The starting design was an 81-residue minibinder set against a largely helical surface of the target, a LysR family transcriptional regulator from Bacillota. All structures and outcomes described here were computational predictions, and none came from an experiment.

Target sequence: MRYKLKIQIGNNEPNFGKGVVELLELCDKYGSLSKAYKEMGMSNSKAWKIIKRAQEDLGYELVHTTSGGSLGGGSQLTLEGKELVRKYKLFQEKIEMYSEQVFKEVFENE

Starting binder sequence: GPPSTFKLSDFPDDLREFLAKQGVTEVDLNASESTKRQQKRAALAYLKADDEDEEDLEFLTEEGFDLEEFIRWHAAVAAGQ

Here is the predicted structure of the unmutated complex.
């Protein structure tokens, strides 16, 4: 027997989950949102929606886009975005460890 | 100043293809109000066309939708490839 967790965080309508976290991590790595969502096999439409929906609920920006110029165009995580990703991953790790323990106690305990 | 007119080639491929299907040939942020409403509705249709998306789409309202922000964001994303 096994179980699945879906962990989403937020304020009024929690929607910041694993999908948006992976997208933001790849965006941070590449400095390009386009490269990030393409690597995930995610449409541009979905990438825009999950970022905007999360930002609407949180009340702050997670990604900052720059128009072309001497540095070229690009997408970078805000400081708030980086911190939220870090905290989400820590929360997820702690919850998954605890849930595994509880699952064994409830369903496998002798 | 920042550009106010965008060719379809200024956008990511899937947005470009969707706008072309809607009969949009360019986006002019200074167009008539009726043209801008049509462009806004096309943008909202593009965003809602992904029926496999489990995320709540109620935040996508015509009244709250900023067409200029949407267009400039997508042009910036396309230019950042």
């Amino acid at each position: 027997m096994r179980y699945k967790l879906k962990i989403q965080i937020g304020n009024n309508e929690p929607n910041f989950g694993k999908g948006v976290v992976e997208l933001l991590e790849l965006c941070d790595k590449y400095g390009s949102l386009s490269k990030a969502y393409k690597e995930m096999g995610m449409s541009n439409s979905k990438a825009w929606k999950i970022i905007k929906r999360a930002q609407e609920d949180l009340g702050y920006e997670l990604v900052h886009t720059t128009s072309g110029g001497s540095l070229g165009g690009g997408s970078q995580l805000t400081l708030e975005g980086k911190e939220l990703v870090r905290k989400y991953k820590l929360f997820q790790e702690k919850i998954e460890m605890y849930s595994e323990q509880v699952f064994k106690e409830v369903f496998e305990n002798e | 100043g920042p550009p106010s007119t965008f060719k379809l080639s200024d956008f990511p491929d899937d947005l470009r293809e969707f706008l072309a299907k809607q009969g949009v040939t360019e986006v002019d942020l200074n167009a008539s109000e009726s043209t801008k409403r049509q462009q806004k509705r096309a943008a909202l249709a593009y965003l809602k066309a992904d029926d496999e998306d489990e995320e709540d789409l109620e935040f996508l309202t015509e009244e709250g939708f900023d067409l200029e922000e949407f267009i400039r964001w997508h042009a910036a994303v396309a230019a950042g490839q």

The binder's Leu47, Phe59, Leu60, Phe65, Phe70, Trp73 and His74 gathered around the target's Trp48. Its Asp53, Glu55 and Glu69 formed salt bridges with the target's Lys49, Arg53 and Lys52, respectively. Its Pro12, Tyr46 and His74 met the target's Asn44, while its C-terminus reached the target's Ser32 and Ser34. Each candidate was made from the running best, initially this design, and compared with it.

## Candidate 1: positions 46 and 73

With threonine in place of Tyr46 and methionine in place of Trp73, predicted binding was much weaker. Tyr46, in the binder's second helix, had hydrogen-bonded to the target's Asn44 and the backbone of Ser45. Trp73, in the fourth helix, had packed against the target's Leu33, Trp48 and Thr65. The candidate could not be placed reliably on the target. Threonine lacks tyrosine's reach and methionine lacks tryptophan's broad face, so either could have been responsible.

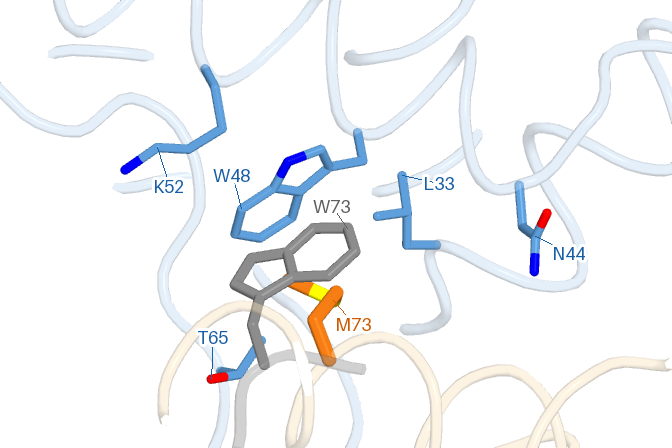
Methionine (orange) in place of Trp73 (gray), with the target's Leu33, Asn44, Trp48, Lys52 and Thr65 in blue. Here and below, any dashes link polar atoms that lie close in one sampled model; the text goes by what most predictions agree on, which may be fewer bonds.

## Candidate 2: positions 50 and 80

Methionine in place of Asp50, together with histidine in place of Gly80, was predicted to be strongly deleterious. Asp50, in a loop, had only grazed the target's Ser43, Lys46 and Lys49, while the backbone of Gly80 had hydrogen-bonded to the target's Ser32. No dependable pose emerged. Removing a negative charge near lysines may have been costly, as may adding a ring at the end of the fourth helix.

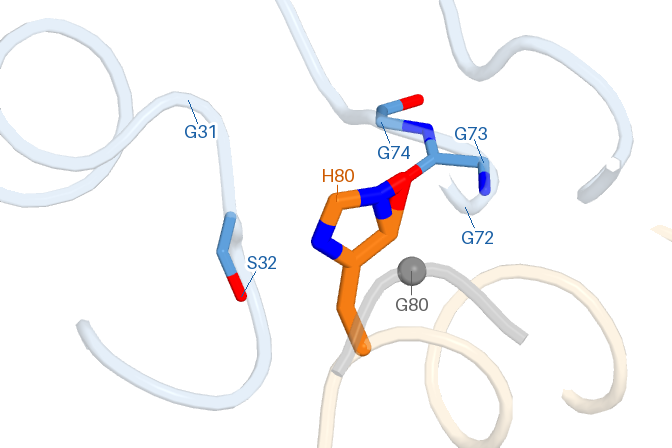
Histidine in place of Gly80, near the target's Ser32, Gly73 and Gly74.

## Candidate 3: positions 76 and 77

Glutamine in place of Ala76 and threonine in place of Val77 made predicted binding much weaker. In the fourth helix, Ala76 had lightly brushed the target's Thr65 and Thr66, and Val77 had rested against the target's Ser34. The new arrangement was uncertain, but both substitutions brought polar groups to a face that may prefer small, nonpolar side chains.

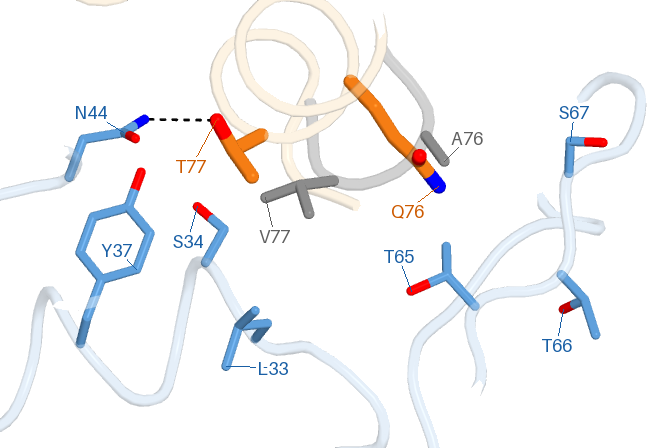
Glutamine in place of Ala76 and threonine in place of Val77, near the target's Leu33, Ser34, Thr65 and Thr66.

## Candidate 4: positions 54 and 59

Predicted binding was weaker with aspartate in place of Glu54 and histidine in place of Phe59, both in the third helix. Glu54 had made no consistent contact, whereas Phe59 had lain against the target's Trp48, Lys52 and Arg53. Although the candidate had no trustworthy pose, histidine was the likelier cause, since its smaller, more polar ring would cover that patch less well.

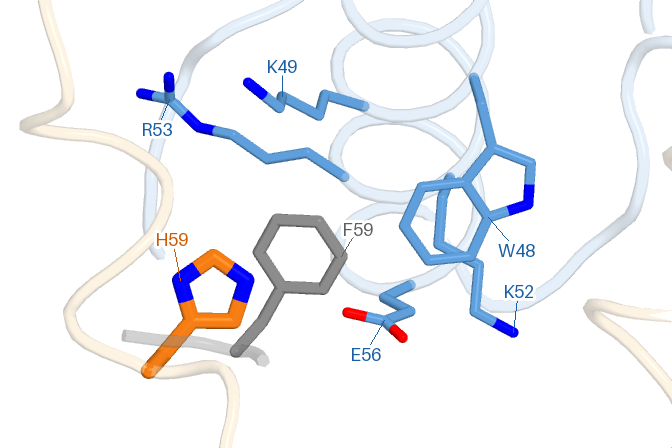
Histidine in place of Phe59, beside the target's Trp48, Lys52 and Arg53.

## Candidate 5: positions 46 and 56

The pairing of leucine in place of Tyr46 with tyrosine in place of Asp56 was predicted to be highly deleterious, and the binder's position became uncertain. Leucine could not supply the side-chain hydrogen bonding that Tyr46 had offered the target's Asn44 and Ser45. Asp56, in the third helix, had only skimmed the target's Arg53, and a bulky ring there may have been an additional burden.

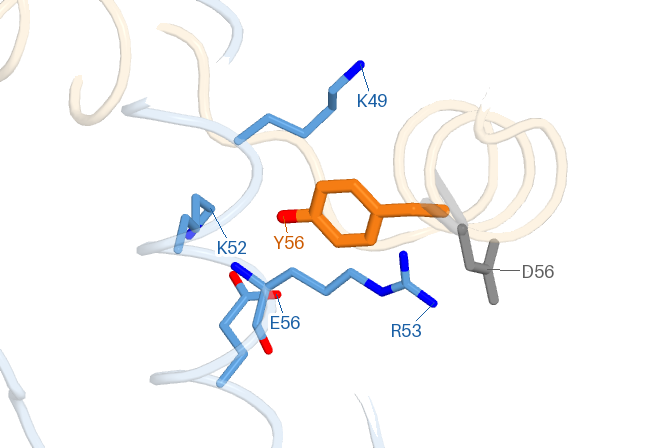
Tyrosine in place of Asp56, near the target's Lys49, Lys52 and Arg53.

## Candidate 6: positions 53 and 81

Leucine in place of Asp53 and leucine in place of Gln81 gave weaker predicted binding. These loop residues had provided a salt bridge to the target's Lys49 and a hydrogen bond to its Ser34, respectively. A leucine side chain can form neither, which may explain the outcome, although no reliable complex was available to inspect.

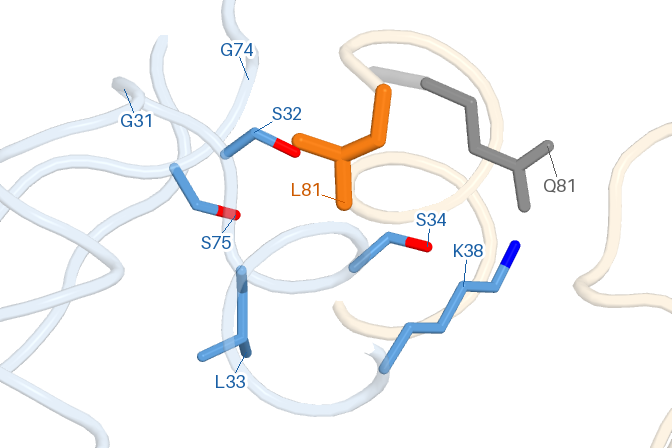
Leucine in place of Gln81, near the target's Ser32, Leu33 and Ser34.

## Candidate 7: positions 48 and 59

With alanine in place of the binder's Lys48 and aspartate in place of Phe59, predicted binding was far weaker, and the pose was unresolved. Lys48, in the second helix, had held no lasting contact, so suspicion fell on the loss of Phe59. Aspartate might seem suited to the target's Lys52 and Arg53, but it could not reproduce the ring's packing against those side chains and Trp48.

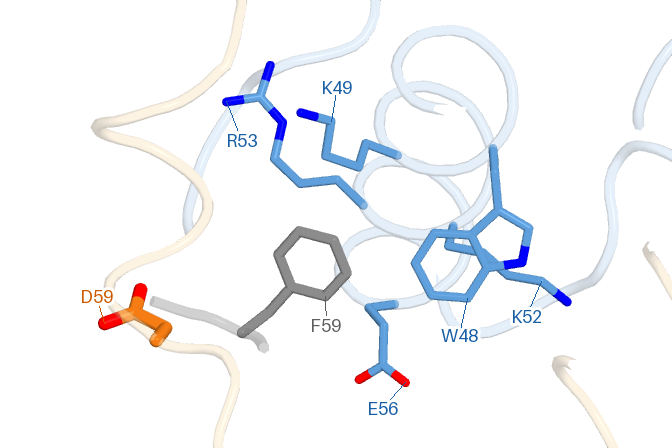
Aspartate in place of Phe59, laid onto the earlier design's pose, with the target's Trp48, Lys52 and Arg53.

## Candidate 8: position 12

Glutamine in place of Pro12 was predicted to be deleterious. The proline, in a loop, had packed against the target's Asn44, and without it the binder had no convincing placement. Proline offers a compact nonpolar surface and restrains the backbone, and a flexible glutamine may have sacrificed both advantages.

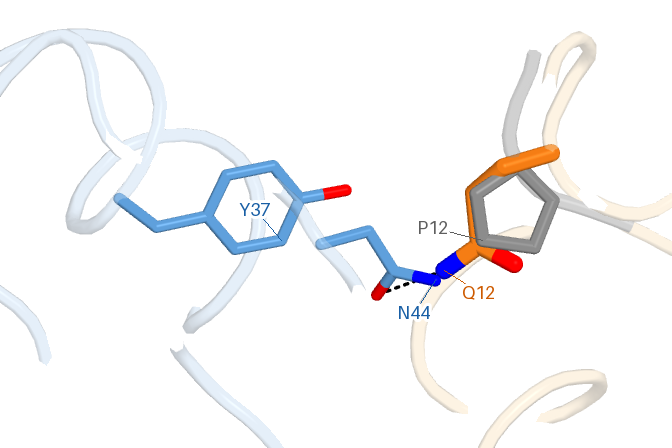
Glutamine in place of Pro12, beside the target's Tyr37 and Asn44.

## Candidate 9: positions 11 and 65

Predicted binding was weaker when the binder carried leucine in place of Phe11 and methionine in place of Phe65. Of these loop residues, only Phe65 had consistently touched the target, at Trp48. With the new pose in doubt, the cause could have been either lost aromatic packing there or a disturbance of the binder's own fold around position 11.

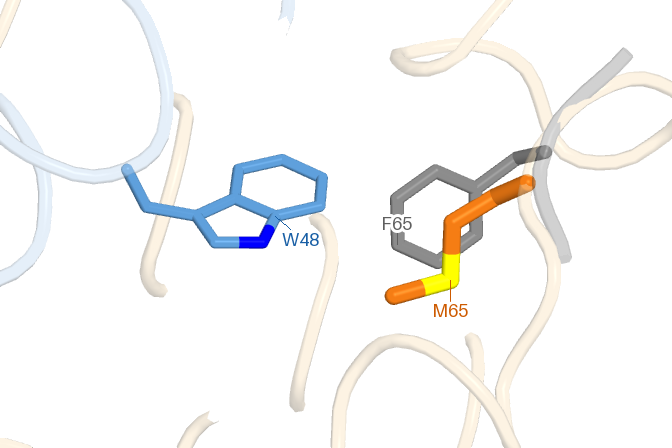
Methionine in place of Phe65, next to the target's Trp48.

## Candidate 10: position 54

Aspartate in place of Glu54, on its own, was predicted to be neutral. The shorter side chain formed a salt bridge with the target's Lys46, where glutamate had no stable partner, but an exposed ion pair often yields little because it competes with water. The substitution was not retained. Its neutrality also pointed to histidine at position 59 as the liability in candidate 4.

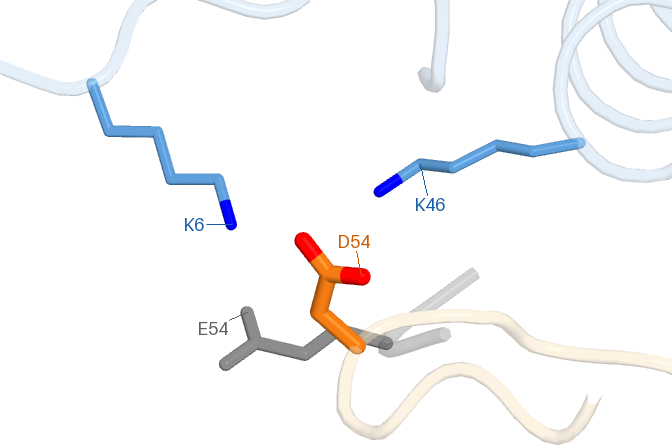
Aspartate in place of Glu54, with the target's Lys6 and Lys46.

## Candidate 11: positions 52 and 56

With aspartate in place of Glu52 and valine in place of Asp56, predicted binding was stronger. Glu52, in a loop, had lacked a steady contact, whereas Asp52 formed a salt bridge with the target's Lys49. Val56 packed against the target's Lys49 and Arg53, where Asp56 had made only a glancing contact. The binder's Asp50 also gained a salt bridge to that lysine and a hydrogen bond to the target's Ser45.

These gains apparently outweighed the loss of packing between the binder's Leu60 and the target's Trp48, and the approach of the binder's Glu55 to the target's like-charged Glu13. Lysine and arginine have long hydrocarbon stems, so valine along the stems and aspartate at a charged tip were a plausible match, though neither was tested alone. Both were carried forward in the new running best.

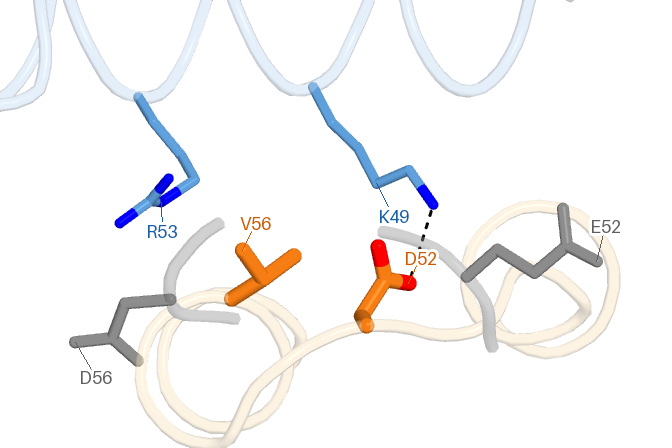
Aspartate in place of Glu52 and valine in place of Asp56, with the target's Lys49 and Arg53.

## Candidate 12: position 74

Glutamine in place of His74 was predicted to be strongly beneficial. His74, in the fourth helix, had hydrogen-bonded to the target's Asn44 and packed against its Trp48. Gln74 kept the hydrogen bond and gave up the packing, while the neighboring Trp73 gained contacts with the target's Ile51 and Val63. The flexible amide may have satisfied the asparagine while letting Trp73 settle further onto the hydrophobic surface. This candidate became the running best.

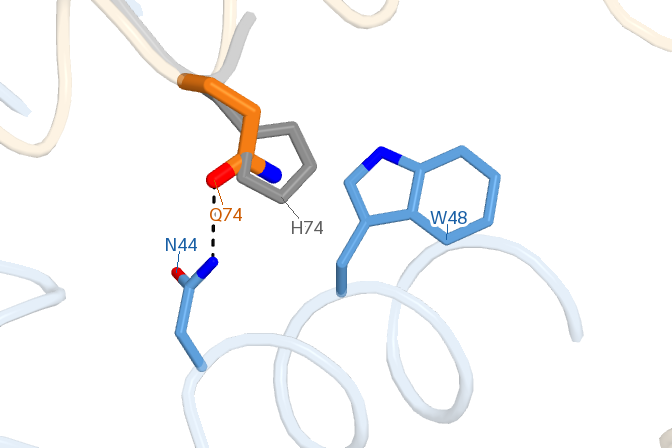
Glutamine in place of His74, with the target's Asn44 and Trp48.

## Candidate 13: position 47

Isoleucine in place of Leu47 left predicted binding much weaker. From the second helix, Leu47 had packed against the target's Ser45, Trp48 and Lys49, with its backbone hydrogen-bonded to that lysine. Ile47 kept only the Trp48 contact. The binder's Tyr46 also lost its hold on the target's Ser45, and Pro12 its packing on the target's Asn44. New contacts from the binder's Asp50 and Leu60 did not compensate. Branching closer to the backbone probably spoiled a close fit.

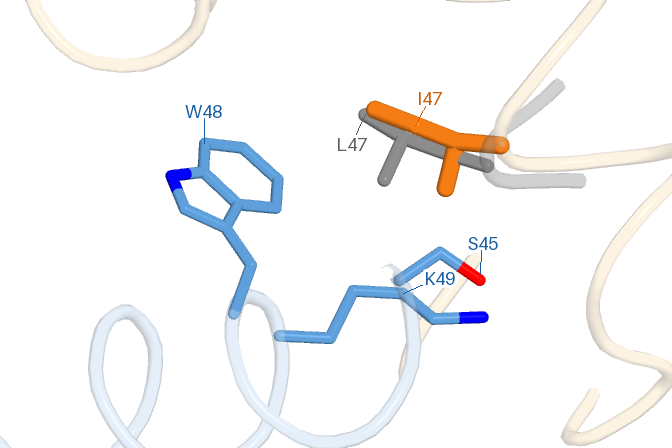
Isoleucine in place of Leu47, against the target's Ser45, Trp48 and Lys49.

## Candidate 14: positions 47 and 74

Combining phenylalanine in place of Leu47 with glutamate in place of Gln74 was predicted to be severely deleterious, and no credible pose was found. The ring may have been too large for leucine's site among the target's Ser45, Trp48 and Lys49. Glutamate, meanwhile, would have put a charge beside the target's Asn44 and, unlike glutamine, could not donate a side-chain hydrogen bond. Their effects could not be separated.

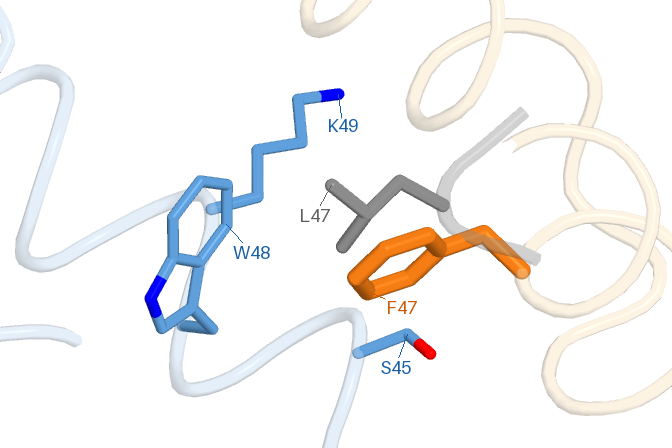
Phenylalanine in place of Leu47, among the target's Ser45, Trp48 and Lys49.

## Candidate 15: position 47

Predicted binding was much weaker with glutamate in place of Leu47, and the binder lacked a well-defined position. Despite the target's nearby Lys49, a carboxylate was presumably a poor replacement for nonpolar packing against Trp48. Taken with the isoleucine and phenylalanine candidates, this suggested that the site depended on both leucine's hydrophobicity and its shape.

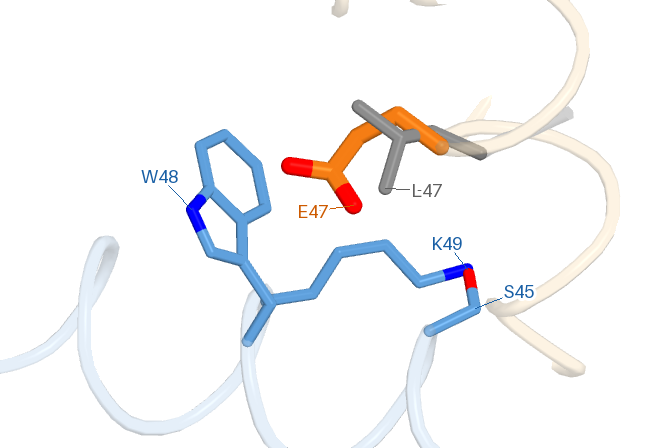
Glutamate in place of Leu47, laid onto the earlier design's pose, with the target's Ser45, Trp48 and Lys49.

## Candidate 16: positions 59 and 77

Tyrosine in place of Phe59 and alanine in place of Val77 produced far weaker predicted binding. Phe59 had spanned the target's Trp48, Lys52, Arg53 and Glu56, but Tyr59 touched only Arg53. Ala77 kept valine's contact with the target's Leu33 and exchanged packing on Ser34 for backbone hydrogen bonding. The binder's Trp73 lost the target's Lys52 and Val63, and gains by the binder's Asp53, Leu60 and Ala79 did not make up the difference. Either the added hydroxyl or the smaller side chain at position 77 may have shifted the hydrophobic core.

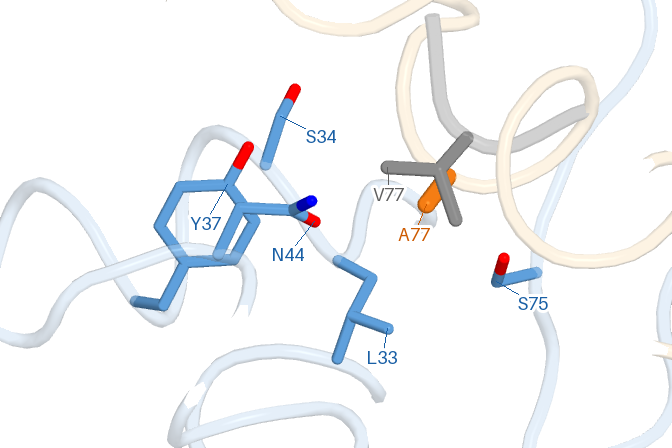
Alanine in place of Val77, near the target's Leu33 and Ser34.

## The resulting design and the target's preferences

The best design overall was candidate 12, carrying aspartate in place of Glu52, valine in place of Asp56 and glutamine in place of His74. Its interface was modelled with confidence, and its predicted binding was much stronger than that of the starting design.

Final binder sequence: GPPSTFKLSDFPDDLREFLAKQGVTEVDLNASESTKRQQKRAALAYLKADDDDEEVLEFLTEEGFDLEEFIRWQAAVAAGQ

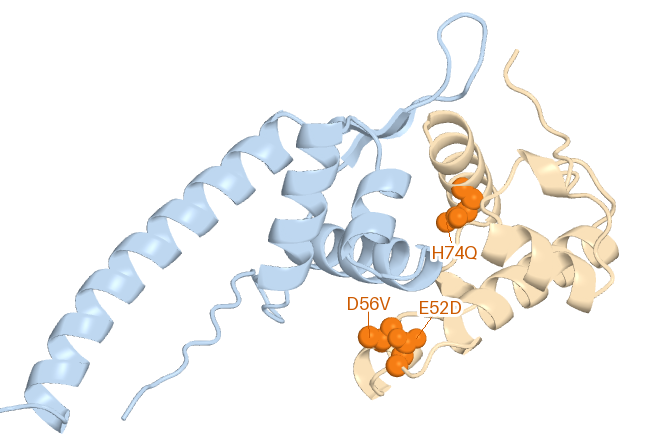
The whole final complex, with the target in pale blue, the binder in pale orange and the side chains that differ from the start as orange spheres.

The predictions favored a hydrophobic cluster around the target's Trp48, built from the binder's Leu47, Phe59, Phe65, Phe70 and Trp73, with Trp73 extending to the target's Ile51 and Val63. At the target's Asn44 they favored proline at binder position 12 and glutamine at 74, alongside the hydrogen-bonding Tyr46. The target's Lys49 and Arg53 were best served by acidic residues at binder positions 50, 52 and 55, with valine at 56 against their stems. Small nonpolar residues at 76 and 77 completed the interface near the target's Thr65, Leu33 and Ser34.

The clearest changes to avoid, by these predictions, were altering the shape or charge of Leu47 and giving up Pro12. Replacing Phe59 with more polar residues, or removing Tyr46 or Trp73, also appeared unfavorable, although those substitutions were tested only in pairs. An extra salt bridge at the rim brought no predicted gain by itself, so the results favored preserving the close nonpolar fit and arranging polar partners around it.